Student: The target is the SgcJ/EcaC family oxidoreductase from Streptomyces phaeochromogenes.

Target sequence: MGSAGSALPQLKRLIQRQADAWNRGDGTAFANTYAEDAEFITFDGTHLRGRPEMARNFQIYFDHYTKGTRLVFTKVPVTLRYPTPTTAVMITNGCVANPGEPECRPDSHSVQTYVAAHRERGWELVSFQNTRVQNLLPPPRT

Starting minibinder: MSLREKFAEALSDMEEEDLDEIEKEAREALEAGEDYVEPGYNLQWIAAHVGNPDYNVPFTAKELLELLKKIRS

A model of the two together, with the target as the first chain:
């Protein structure tokens, strides 16, 4: 029995717990889905280090910017790879929906990279980066 | 290990409520006259876990129900 064989339900639960915390606006619960030493990079390049900084900054963010919104995964996961038996890399696609609306805001579509590590307490998220989908490259020539 | 074997192993690791949802999807596919399940959330996770990026479920709906019966017995 390898760590990779039992990883699936734990990783899935971490992603679900993160979304649930987002949906209820709970910064501490959101940060607790991450390791104490996790590195979190927001869509706009803000770099949060560790659980206390994440909890505080996400609580401010939820209170002032995303109140009532839902985190929606449009592809979860697109990629799940185990570079080592104790490391997982996940790519997901997601977006944010306003309260009561079935569809996401058009400008909120994004791609996430998660890195998880298997440690003494089980699988934990140790790194995250969010990239908002934008069409900044020139279109292909004919 | 084959893709089918990896998928079956991953399926056996899922929690009961997740297996309930997969079973429902498989039964709905059969009721609709479909041989294969359109993979929902849990089947997508399994497919990604076993390295199948197209989300293809390597079992018919009928085979999936038989696997679930064995796993849950």
């Amino acid at each position: 029995m390898g760590s990779a064989g039992s990883a699936l339900p734990q990783l899935k639960r971490l992603i679900q717990r993160q979304a649930d915390a987002w949906n209820r606006g709970d910064g501490t619960a959101f940060a607790n889905t991450y390791a104490e030493d996790a590195e979190f990079i927001t869509f706009d390049g803000t770099h949060l280090r560790g659980r206390p900084e994440m909890a505080r900054n996400f609580q401010i963010y939820f209170d002032h910017y995303t109140k009532g919104t839902r985190l929606v995964f449009t592809k979860v996961p697109v990629t799940l790879r185990y570079p080592t038996p104790t490391t997982a890399v996940m790519i997901t696609n997601g977006c944010v929906a306003n309260p009561g609306e079935p569809e996401c805001r058009p400008d909120s579509h994004s791609v996430q990279t998660y890195v998880a590590a298997h440690r003494e307490r089980g699988w934990e998220l140790v790194s995250f980066q969010n990239t908002r989908v934008q069409n900044l490259l020139p279109p292909p020539r004919t | 290990m084959s893709l089918r074997e990896k998928f079956a192993e991953a399926l056996s690791d899922m929690e009961e409520e997740d297996l309930d949802e997969i079973e429902k999807e498989a039964r709905e596919a059969l009721e609709a006259g479909e041989d294969y399940v359109e993979p929902g959330y849990n089947l997508q996770w399994i497919a990604a876990h076993v390295g199948n990026p197209d989300y293809n479920v390597p079992f018919t709906a009928k085979e999936l129900l038989e696997l679930l019966k064995k796993i849950r017995s």

The structures and binding outcomes here are computational estimates and have not been measured.

The first trial mutates the binder from A to F at position 10, D to G at 13 and Y to M at 55. Is the predicted effect enhancing, neutral or detrimental?

Tutor: Strongly detrimental. Binder A10 and D13 only graze the target, while loop residue Y55 hydrogen-bonds to the backbone of target P77. Methionine's side chain is a poor substitute for that bond, but no reliable pose emerges to confirm a cause. The starting design remains the incumbent.

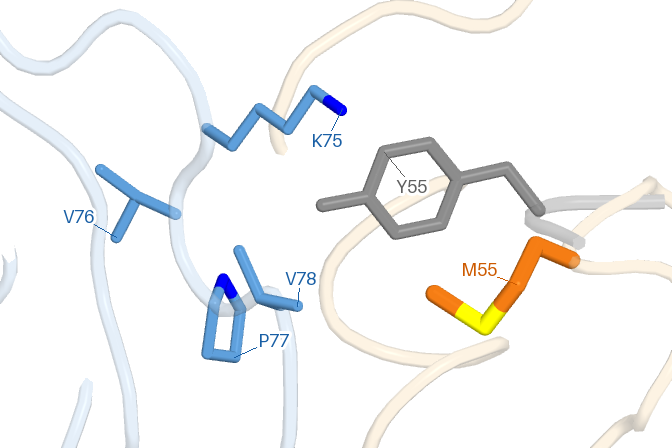
Y to M at position 55, overlaid on the earlier pose near target K75 to V78, with the old side chain gray, the new orange and target residues blue. Here and below, any dashes link polar atoms that lie close in one sampled model; the text counts only contacts that most of the models share.

Student: Would W to M at position 45 and Y to W at 55 make predicted binding better or worse?

Tutor: Much worse. W45, on the binder's third helix, lies against a greasy target patch including L8, L11, I15, V76, P77, L80 and M90. Flexible methionine may fill it poorly, though position 55 also changes and the complex is too uncertain to separate the effects.

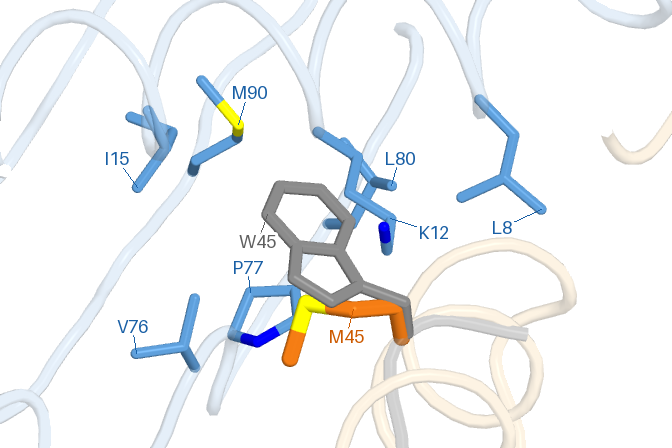
W to M at position 45, overlaid on the earlier pose near target L8, I15 and M90.

Student: With D to S at position 13, M to S at 14 and Q to E at 44, is binding modelled as tighter or looser?

Tutor: Far looser, with no dependable pose. Binder M14 rests on target L8 and K12, and little serine may forfeit that cover. Binder D13 and Q44 make only glancing contact beforehand.

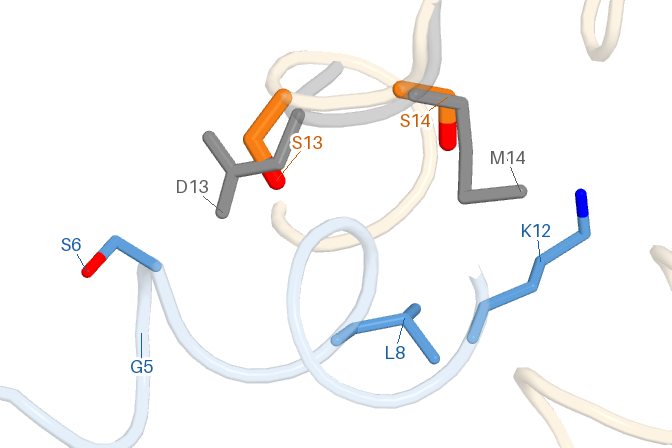
M to S at position 14 and D to S at 13, overlaid on the earlier pose near target G5, S6, L8 and K12.

Student: How would you classify the predicted effect of M to F at position 14 and W to Y at 45?

Tutor: Strongly detrimental, and no convincing complex forms. Tyrosine might bury a hydroxyl in the greasy patch, or rigid phenylalanine might fit badly against target L8 and K12.

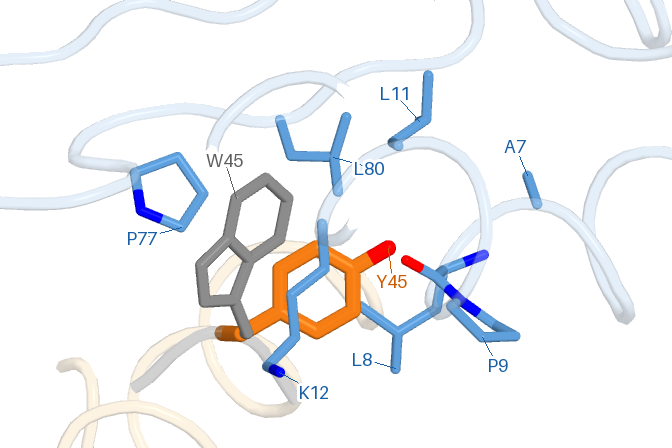
W to Y at position 45, overlaid on the earlier pose near target L8, L11 and L80.

Student: Would D to R at position 13, E to Y at 15 and W to F at 45 be expected to help or hurt?

Tutor: Hurt, badly. Tyrosine cannot keep binder E15's salt bridge to target R13, and the ring at 45 shrinks. Without a trustworthy pose, no single mutation can be blamed.

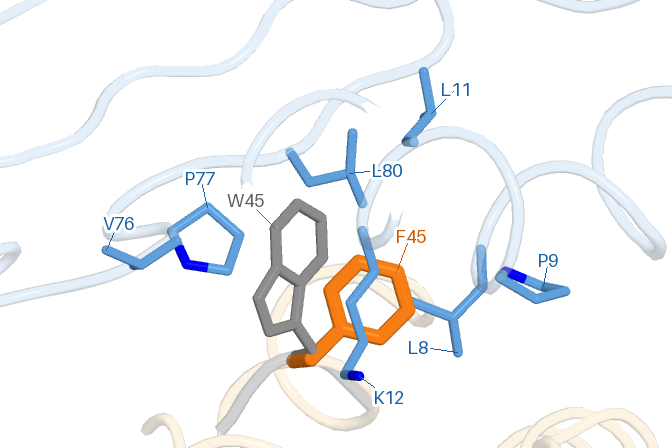
W to F at position 45, overlaid on the earlier pose near target L8, L11 and P77.

Student: Does D to R at position 13 with H to E at 49 tighten or loosen predicted binding?

Tutor: Neither; it is about the same. The new arginine settles against target G5. On the third helix, binder E49 does what histidine did, touching target L8, L80 and Y82 and hydrogen-bonding to Y82. The incumbent stays.

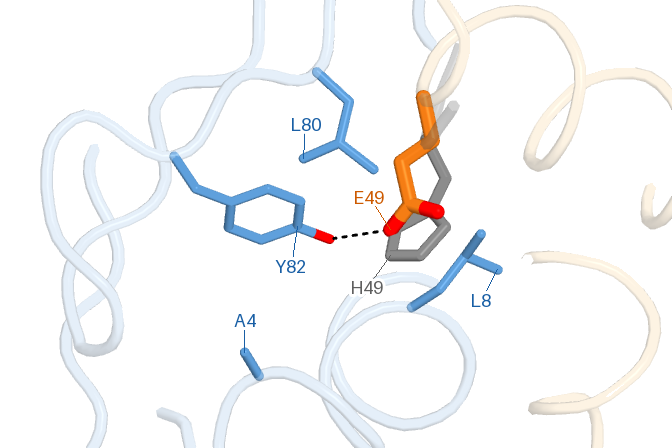
H to E at position 49, beside target A4, L8, L80 and Y82.

Student: Is A to G at position 10 with Y to Q at 55 predicted to be enhancing, neutral or detrimental?

Tutor: Enhancing, and this becomes the incumbent. Position 10 still only brushes target L8. Binder Q55 keeps the hydrogen bond to the backbone of target P77 and also reaches that of V78. Its amide plausibly suits this exposed backbone, although the glycine could contribute.

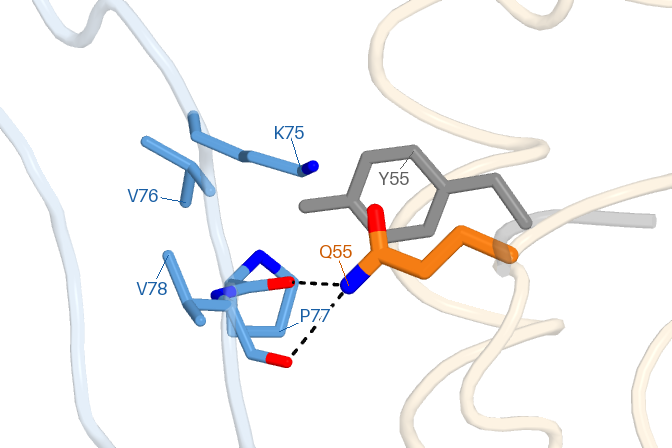
Y to Q at position 55, beside target K75 to V78.

Student: Would E to Y at position 15, Y to L at 41 and W to F at 45 improve or worsen predicted binding?

Tutor: Improve it, so all are carried forward. Binder Y15 trades a salt bridge for packing on target P9 and R13. L41 stays on target K12 but swaps Q16 and V76 for F73. F45 covers target L11, K12, I15, V78 and M90. Binder E17 and E21 gain salt bridges to target R13 and K12 respectively, while Q55 loses its bond to target P77.

Y15 and F45 also appear in the fifth trial, so their value seems to depend on the surrounding sequence.

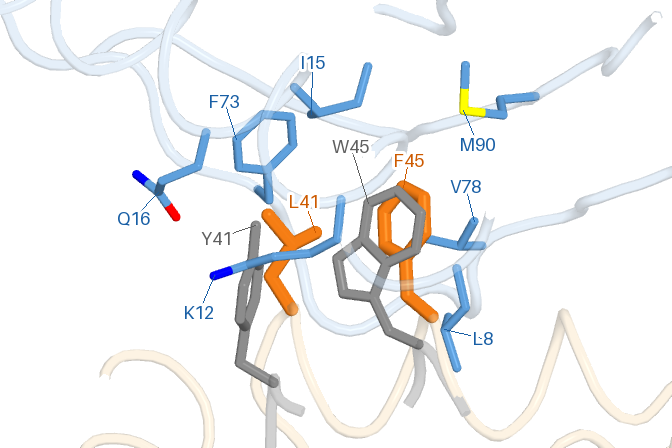
W to F at position 45 and Y to L at 41, beside target K12, I15, F73 and M90.

Student: With D to N at position 13, D to L at 18, E to F at 38 and F to Y at 45, is the modelled grip tighter or looser?

Tutor: Much looser, with no credible pose. Binder D13 touches target G5, and E38 touches target K75. Leucine cannot replace the salt bridge from binder D18 to target K12, and tyrosine again brings a hydroxyl to the greasy patch. Either could matter.

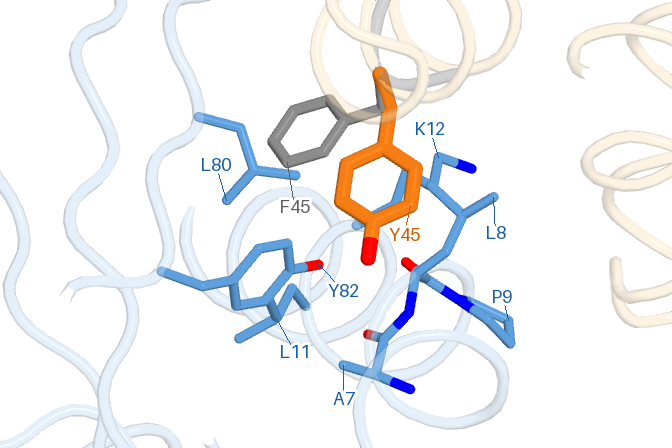
F to Y at position 45, overlaid on the earlier pose near target L8, L11 and K12.

Student: What effect is predicted for M to S at position 14, E to A at 21 and E to A at 38?

Tutor: A strongly detrimental one. These trim side chains that cover target L8 and P9, pair with K12, and touch K75, respectively. The combined loss may be why no clear pose emerges.

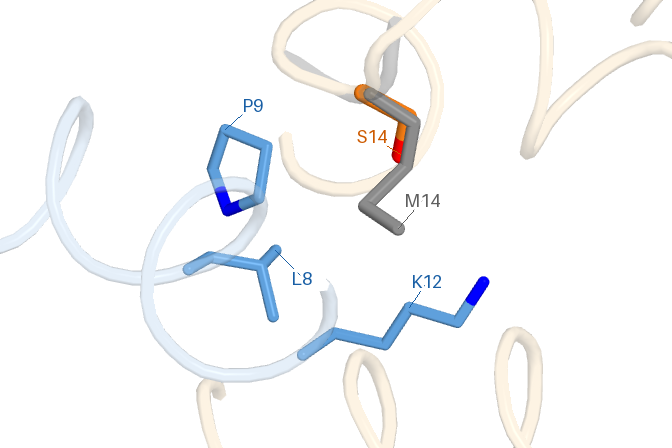
M to S at position 14, overlaid on the earlier pose near target L8, P9 and K12.

Student: Would D to G at position 18, E to N at 21, A to M at 48 and Q to R at 55 be better or worse in the prediction?

Tutor: Far worse. The second helix loses the acids that pair with target K12, and methionine may crowd target V78 and L80, where binder A48 sits. Binder Q55 has little contact left to lose. These are inferences, since the pose is unreliable.

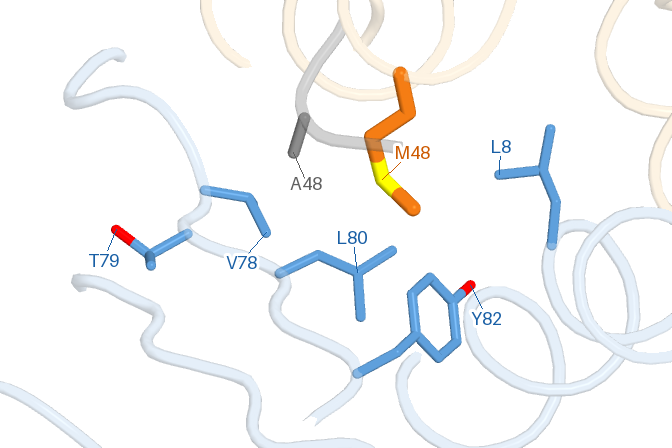
A to M at position 48, overlaid on the earlier pose near target V78, T79 and L80.

Student: Is tighter or looser binding expected from M to L at position 14, D to W at 18, L to F at 41 and N to W at 42?

Tutor: Far looser, again without a dependable complex. Binder D18, L41 and N42 surround target K12, with N42 hydrogen-bonding to it. Bulky rings probably crowd the lysine while removing polar partners. The leucine's effect beside target L8 and P9 is unknown.

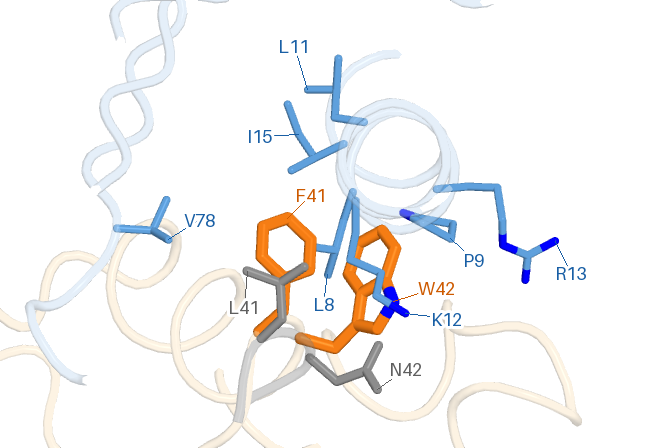
L to F at position 41 and N to W at 42, overlaid on the earlier pose near target K12, R13 and I15.

Student: Classify the predicted effect of E to D at position 17, E to N at 38 and A to L at 48.

Tutor: Detrimental. Binder D17 keeps the salt bridge to target R13, but N38 loses hold of target K75. L48 touches target P77 and V78 instead of V78 and L80, and binder Q44 and F45 slip off V78. Leucine may be nudging the helix, though it is not tested alone.

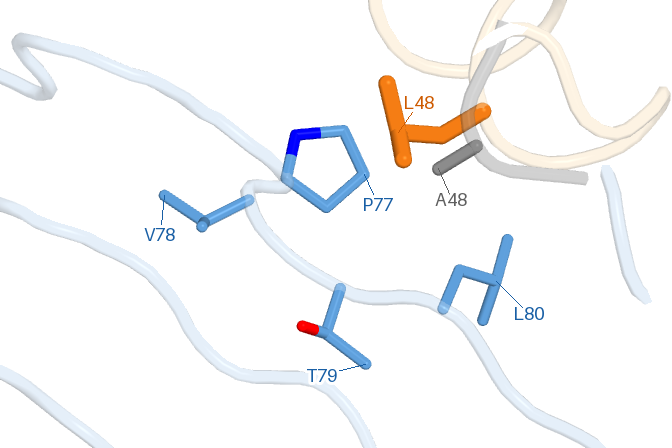
A to L at position 48, beside target P77 to L80.

Student: Would D to R at position 13, A to V at 48, H to E at 49 and Q to Y at 55 make predicted binding better or worse?

Tutor: Better, giving a new incumbent. Binder R13 adds a hydrogen bond to the backbone of target A4. V48 shifts to target P77 and T79, and E49 keeps the bond to target Y82. The restored Y55 bonds to the backbone of target V76 and P77. Binder Q44 also bonds to V76, and Y15 to target Q10.

The mutations at 13 and 49 are neutral together in the sixth trial, which points toward 48 and 55, although the background differs.

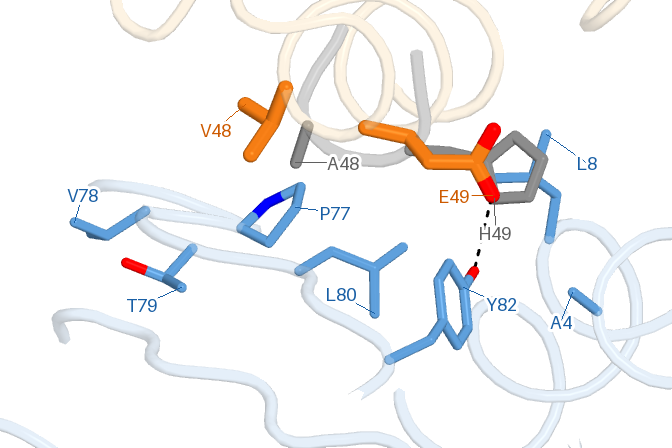
H to E at position 49 and A to V at 48, beside target P77, T79, L80 and Y82.

Student: Do E to L at position 17, Q to S at 44, V to I at 48 and P to D at 53 tighten or loosen modelled binding?

Tutor: They loosen it greatly, leaving no reliable pose. Leucine forfeits the salt bridge to target R13, serine may be too short to reach the backbone of target V76, and isoleucine adds bulk near target P77. Binder P53 has no lasting target contact to lose.

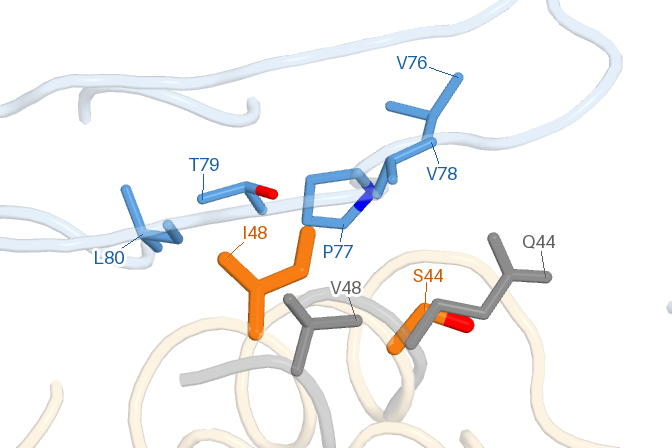
V to I at position 48 and Q to S at 44, overlaid on the earlier pose near target V76 to L80.

Student: Are R to E at position 13, Y to D at 15 and F to W at 45 predicted to be enhancing, neutral or detrimental?

Tutor: Strongly detrimental. Binder E13 loses the bond to target A4. D15 gains a salt bridge to target R13 but gives up P9 and Q10. W45 still covers the greasy patch, yet binder E21 loses target K12, and L41 leaves target Q16 and V76. These losses seem to outweigh the gains.

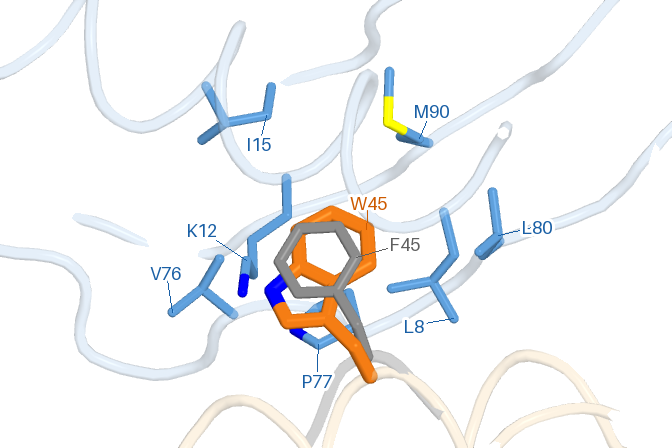
F to W at position 45, beside target L8, I15, L80 and M90.

Student: Which design comes out best, and what does this target want?

Tutor: The design from the fourteenth trial, with a confidently modelled interface and far better predicted binding than the start. It carries G10, R13, Y15, L41, F45, V48 and E49, with Y55 restored.

Final sequence: MSLREKFAEGLSRMYEEDLDEIEKEAREALEAGEDYVEPGLNLQFIAVEVGNPDYNVPFTAKELLELLKKIRS

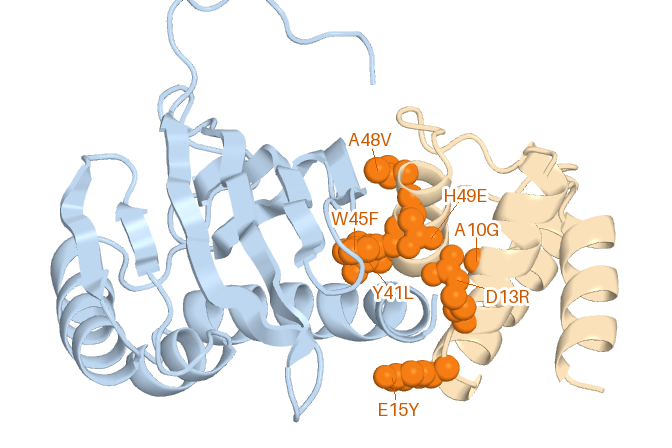
The whole final complex, with the target pale blue, the binder pale orange and side chains differing from the start as orange spheres.

The predictions favor a hydrophobic ring at binder position 45, phenylalanine in the best design, over the patch around target L8, L11 and M90. Methionine at 14, tyrosine at 15, leucine at 41 and compact valine at 48 extend the packing. They also favor acids at binder 17, 18 and 21 facing target K12 and R13, with binder N42 bonding to K12. At the edges, binder R13, Q44 and Y55 hydrogen-bond to target backbone, and position 49 to target Y82.

They disfavor variants that remove those acids, crowd target K12, or put serine at binder 14, tyrosine at 45 or anything larger than valine at 48. Every trial combines mutations, so these preferences remain inferences about individual positions.